# Substitutions in a nanobody designed against an Actinomycetes cytoplasmic protein

The target was a cytoplasmic protein from Actinomycetes, or possibly one domain of it.

Target sequence: MTREDVLETCAGLPATTDERPFGPETAVAKVVGRVFAITPLDGEVRVTLKVAPPHGEALVREHDWIVPGYHMNKRHWITVTVGPESDPRLVEDLIVNSYDLVVAGLPRHRRP

Starting nanobody (VHH): ELQLVESGGGLVQAGGSLTVSCAASGFTIRVIYMGWSRQAPGKERELVAGIRSRGEIEYADTVKGRFTISRDNAKNTLYLQMNSLKPEDTAMYYCARINTAGPGGPPEFGYWGQGTQVTVSG

All structures and outcomes described here were computed, and none was confirmed by experiment.

## The loops facing target P14, R89 and D93

The first mutant combined G26N and F27N in the binder's CDR1 (residues are numbered sequentially along each chain), and predicted affinity fell sharply from that of the starting design. F27 had packed against target P14, which G26 only grazed, and the mutant could not be placed reliably on the target. Losing an aromatic ring against proline or the backbone freedom of glycine could each have been responsible.

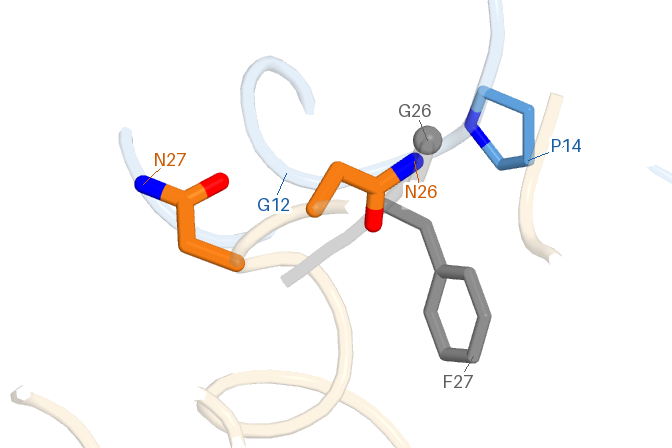
G26N and F27N, laid onto the earlier design's pose near target G12 and P14, with old side chains in gray, new ones in orange and target residues in blue. In every panel, a dashed line is a polar contact in that particular model; a bond that most other predictions lack is treated as absent in the text.

R52K, in CDR2, scored far below the starting design. R52 had formed a salt bridge with target D93 while lying against target R89 despite their like charges, and with lysine no dependable complex emerged. Positive charge alone was apparently insufficient. The flat guanidinium group of arginine can stack on another arginine while bonding to a carboxylate, which lysine cannot reproduce.

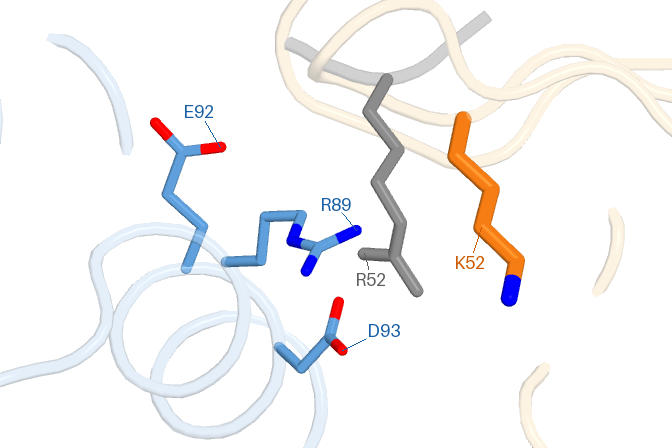
R52K beside target R89, E92 and D93.

The CDR3 substitution T100S was predicted to impair binding. T100 had only brushed target D93, whereas serine formed a hydrogen bond to it, and binder R54 gained packing against target E92. These added contacts did not explain the decline, showing that a new hydrogen bond need not mean a better design.

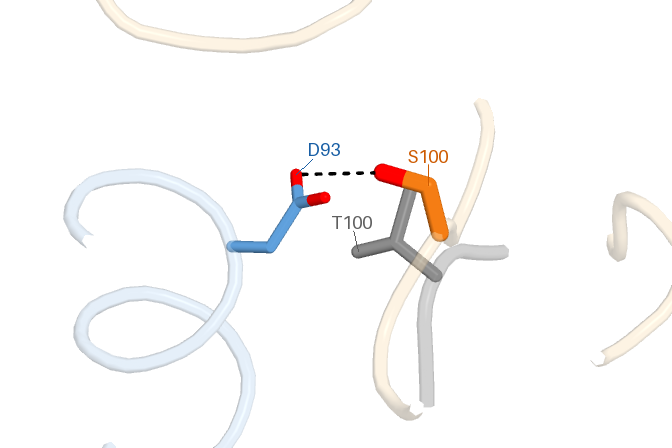
T100S with target D93.

## CDR1 and CDR2 against the target helices

When V31F in CDR1 was combined with T100S, computed binding went down steeply. V31 had rested against T9 and G12 on the target's N-terminal helix, and the mutant had no well-defined binding mode. Because T100S alone had cost less, the bulky phenylalanine probably added to the damage.

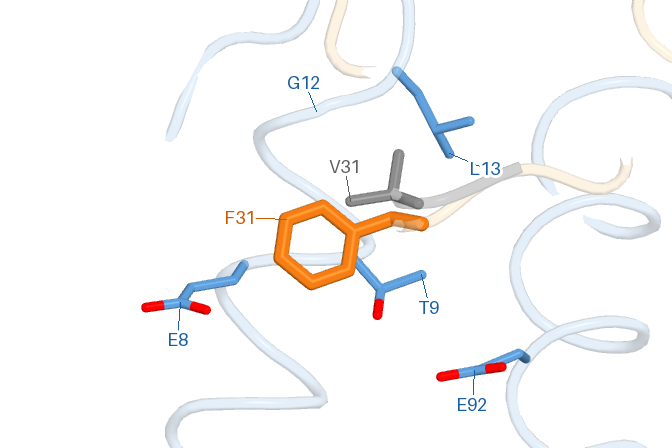
V31F among target E8, T9, G12, L13 and E92.

V31M on its own greatly reduced predicted binding. The packing of valine on target T9 and G12 gave way to an uncertain placement of the whole binder. Methionine is also hydrophobic but is longer, suggesting that this site had room only for a compact side chain.

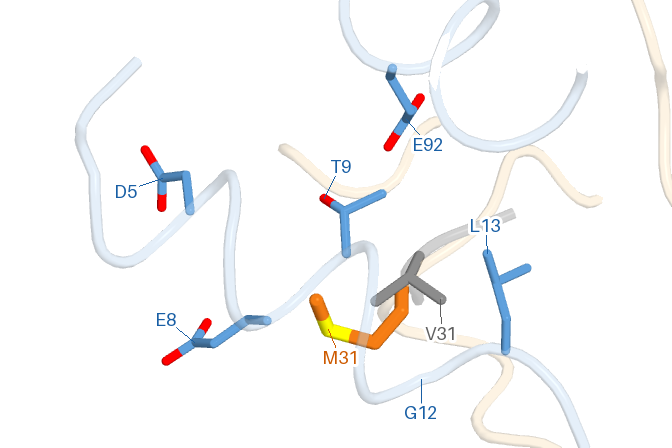
V31M with target D5, E8, T9, G12, L13 and E92.

With R54G in CDR2, predicted affinity fell far below that of the starting design. R54 had lain against target P88, and no credible complex was modelled without it. Glycine removed the side chain and may also have made the loop too flexible.

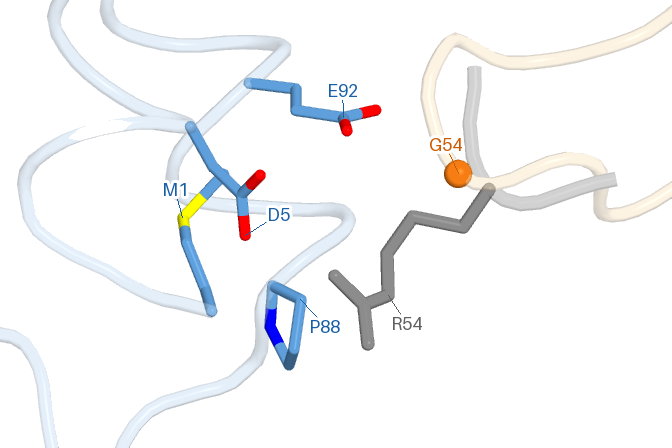
R54G near target M1, D5, P88 and E92.

The CDR1 mutant T28H scored below the starting design. Histidine kept threonine's packing on target G12 and the backbone-to-backbone hydrogen bond with that residue, while binder R54 gained contact with target E92. Nothing in these contacts accounted for the loss.

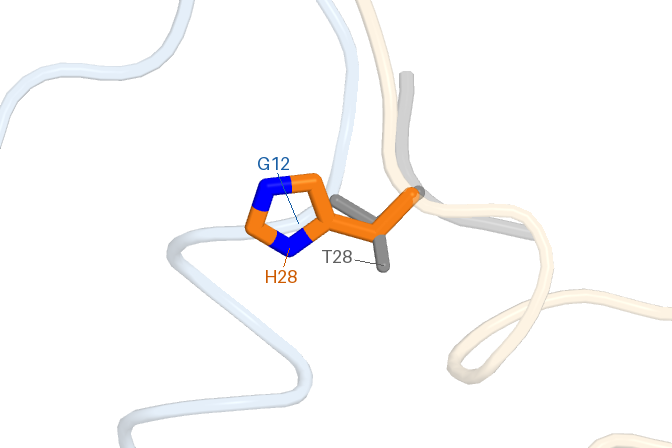
T28H next to target G12.

E56W, in CDR2, was predicted to impair binding severely. E56 had formed a salt bridge with target R89, and the tryptophan mutant found no reliable position. Loss of the charge pairing was a likely cause, although bulk may have contributed. The starting design remained the best design so far.

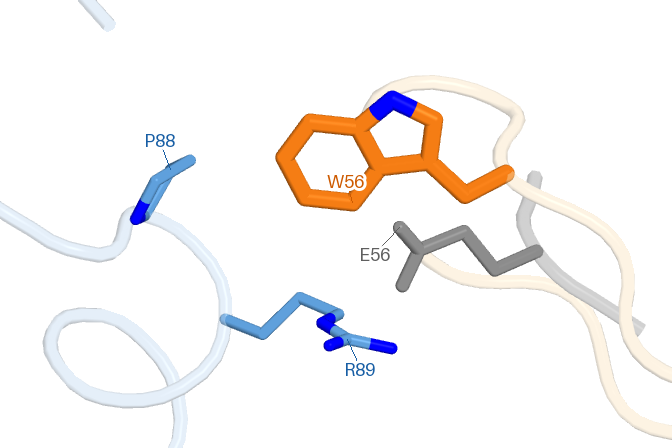
E56W with target P88 and R89.

## CDR3 near target H55, and CDR2 near target R89

Together, the CDR3 substitutions A101L and G110A were predicted to improve binding. A101 had made only marginal contact with target N97, whereas leucine packed against target H55 and D93. Position 110 had no persistent target contact before or after. The longer leucine plausibly filled space that alanine could not reach, but neither substitution was tested alone. Both were carried forward in the best design so far.

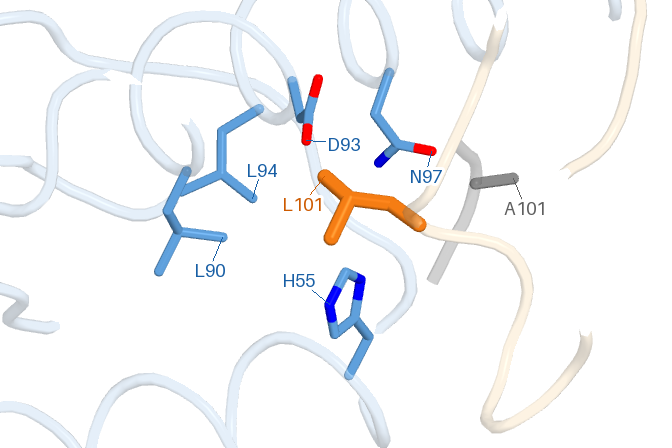
A101L among target H55, L90, D93, L94 and N97.

A mutant carrying E56Y in CDR2 and L101T in CDR3 scored far below the best design so far. It removed the glutamate paired with target R89 and the leucine lying against target H55 and D93, and its placement became uncertain. The cost of each change could not be separated.

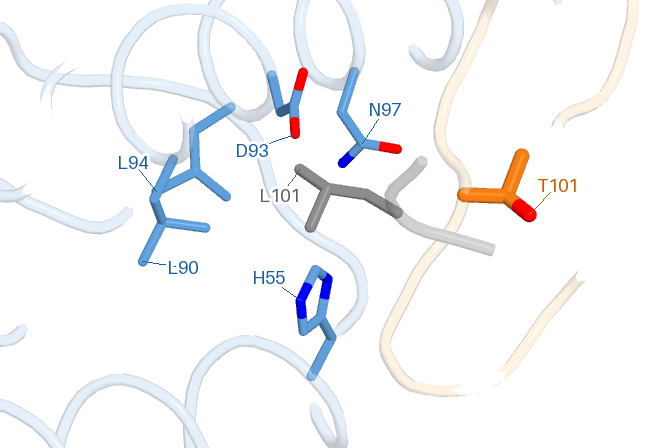
L101T among target H55, L90, D93, L94 and N97.

Computed binding dropped steeply with the adjacent CDR2 substitutions S53E and R54N. S53 had hydrogen-bonded to target E92 and R54 had packed against target P88, but the mutant gave no trustworthy complex. A glutamate facing E92 would be expected to repel it, though shortening residue 54 may also have mattered.

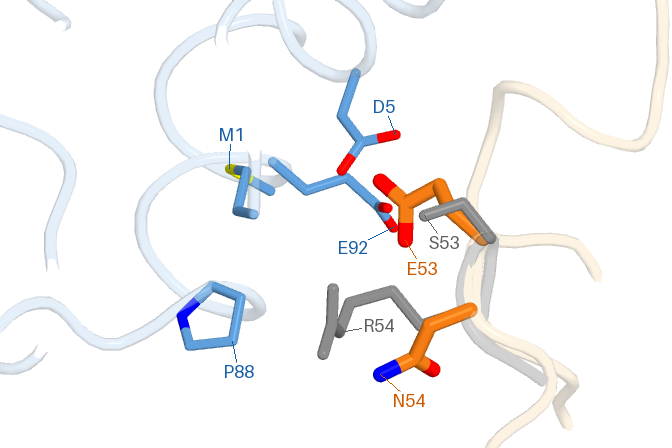
S53E and R54N, laid onto the earlier design's pose, with target M1, D5, P88 and E92.

Predicted binding was greatly reduced by E56V alone. Valine lost the salt bridge to target R89 and made no lasting contact of its own, while binder R54 gained packing on target M1. Since small and large uncharged replacements had all fared badly, the negative charge was probably what position 56 required.

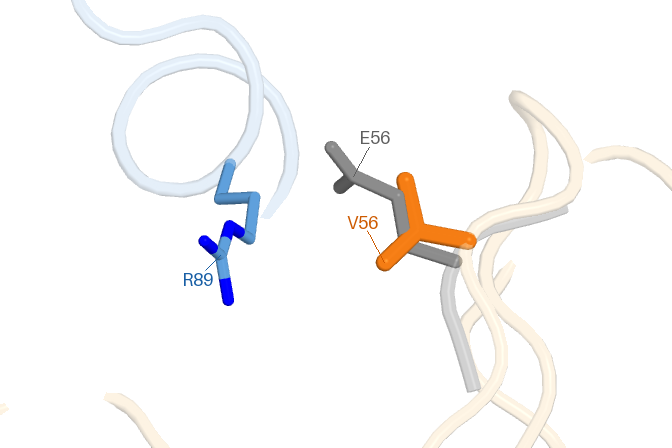
E56V beside target R89.

## CDR1 and CDR3 at target G12 and the E92 to D100 surface

Predicted affinity rose with T28I in CDR1, and the substitution was kept. Like threonine, isoleucine packed against target G12 and shared a main-chain hydrogen bond with it. Elsewhere, binder R54 shifted its packing from target P88 to M1. Isoleucine retains the β-branching that histidine lacked and is more hydrophobic than threonine, which may suit the surface exposed at a glycine. The local contacts themselves did not distinguish these residues.

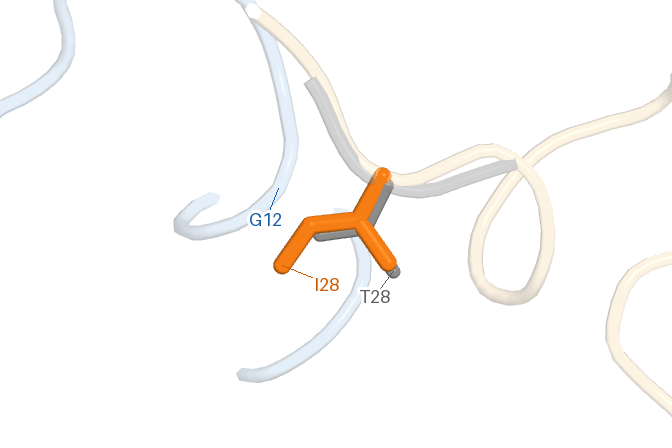
T28I next to target G12.

Y33R, also in CDR1, scored above the best design so far and was carried forward. Arginine, like tyrosine, only skirted target E92 and D93, and the contact changes appeared in CDR3. Binder N99 gained packing on target V96 and a hydrogen bond to target N97, the L101 backbone bonded to target H55, and T100 lost a hydrogen bond that it had by then formed to target D93. A positive charge near the acidic pair may have helped to seat the binder without a direct salt bridge.

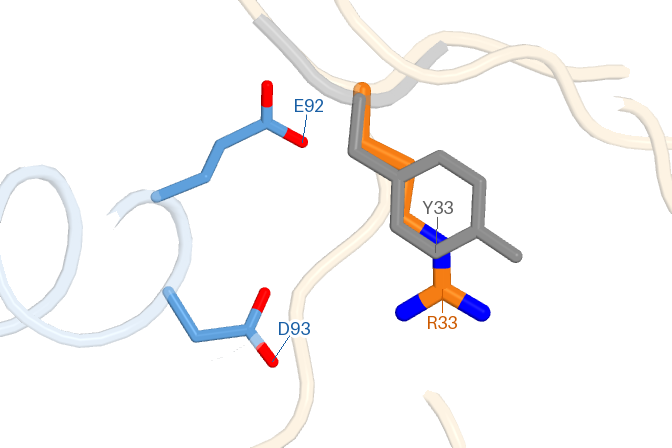
Y33R near target E92 and D93.

Predicted binding was essentially unchanged by N99H in CDR3, which was not retained. Histidine kept the contact with target V96 and replaced the hydrogen bond to target N97 with packing against N97 and D93, while binder E56 lost its packing on target R89. The gains and losses appeared to cancel.

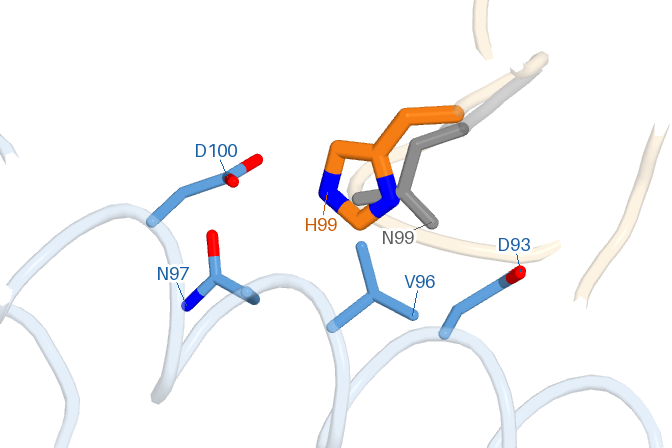
N99H with target D93, V96, N97 and D100.

The CDR1 reversion I28T lowered predicted affinity sharply. The contacts with target G12 persisted, but binder N99 lost its hold on target V96 and N97. Residue 28 may therefore have influenced how the whole binder sat, and isoleucine was retained.

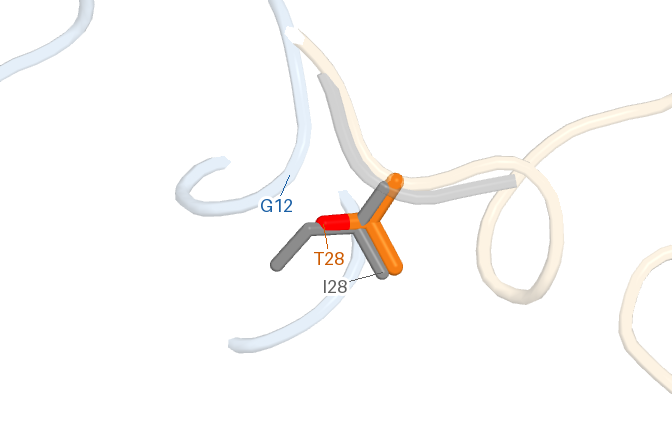
I28T next to target G12.

Computed binding went down with V31P in CDR1. Proline preserved the packing that valine now made on target E8 and T9, along with a backbone hydrogen bond to T9, but lost contact with target G12. Binder I32 took over packing on G12 from I28, and N99 lost its hydrogen bond to target N97. The compact proline seemed to fit better than the larger residues tried earlier, although its rigid ring may have shifted the loop.

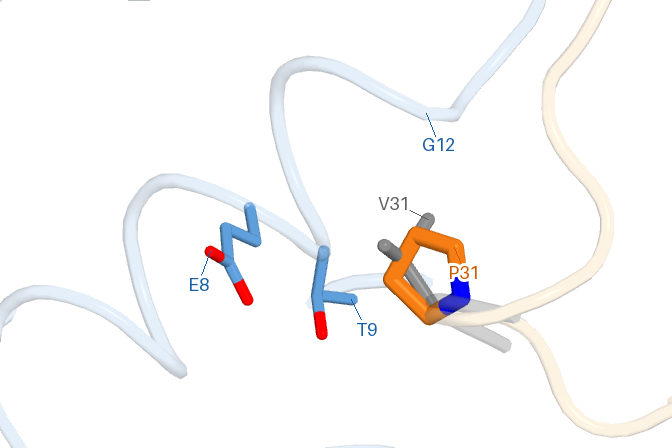
V31P with target E8, T9 and G12.

The CDR1 mutant R33T scored far below the best design so far. Although R33 had made only glancing contact with target E92 and D93, threonine left the binder without a reliable placement. Tyrosine had been tolerated here, so loss of charge could not easily be the whole explanation, and side-chain size probably mattered too.

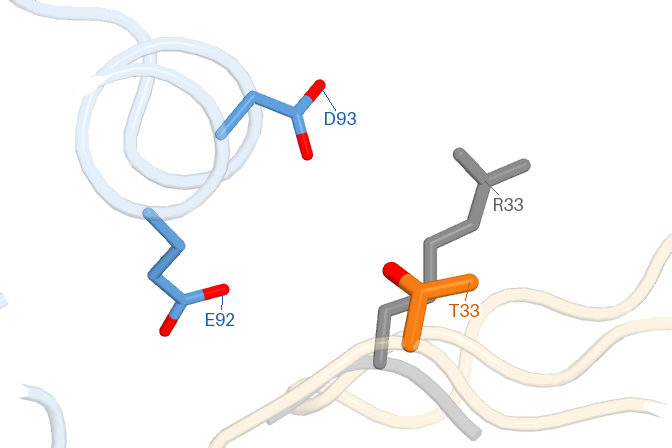
R33T near target E92 and D93.

R97G, at the base of CDR3, was predicted to impair binding greatly. R97 had packed against target V96 and formed a salt bridge with target D100, and no convincing complex remained after the change. Glycine could supply neither interaction and may also have loosened the loop.

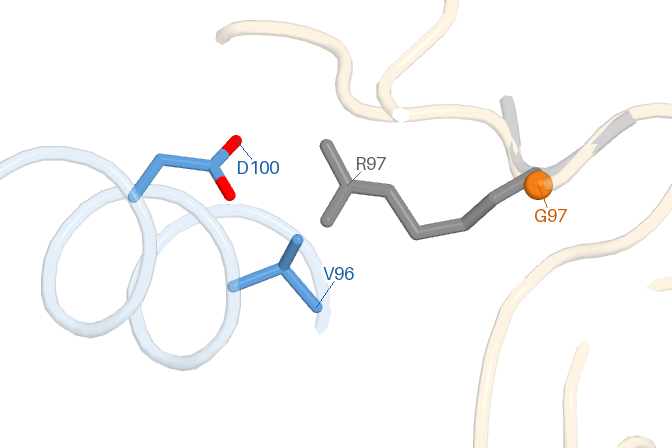
R97G, laid onto the earlier design's pose, with target V96 and D100.

## The interface as a whole

The best design overall carried T28I, Y33R, A101L and G110A. It scored far above the starting design, and its interface was predicted with confidence.

Final nanobody: ELQLVESGGGLVQAGGSLTVSCAASGFIIRVIRMGWSRQAPGKERELVAGIRSRGEIEYADTVKGRFTISRDNAKNTLYLQMNSLKPEDTAMYYCARINTLGPGGPPEFAYWGQGTQVTVSG

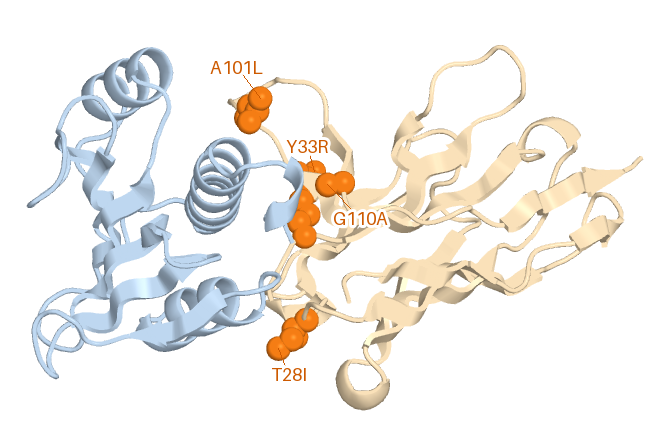
The final complex, with the target in pale blue, the binder in pale orange and the side chains introduced by T28I, Y33R, A101L and G110A as orange spheres.

Along the target's N-terminal helix and the following loop, the predictions favored close hydrophobic packing. Binder I28 lay against G12, the compact V31 against E8, T9 and G12, and I32 against L13. Binder L2, F27 and Y111 covered target P14, and R30 paired with target E8.

Along the target helix from P88 to D100, they favored complementary charges and polar groups. Binder E56 paired with R89, R52 with E92 and D93, and R97 with D100, while S53 hydrogen-bonded to E92. Arginine was also preferred at binder position 33, near the acidic patch, and at 54, where it finally packed on target M1 and paired with target D5. Leucine at 101, beside target H55, was favored in combination with alanine at 110, and position 99 accepted either asparagine or histidine.

The predictions argued against larger side chains or proline at binder position 31, uncharged residues at 56, lysine at 52, threonine at 33 and glycine at 54 or 97. They also disfavored histidine or threonine at 28, serine at 100, and the paired substitutions G26N with F27N and S53E with R54N.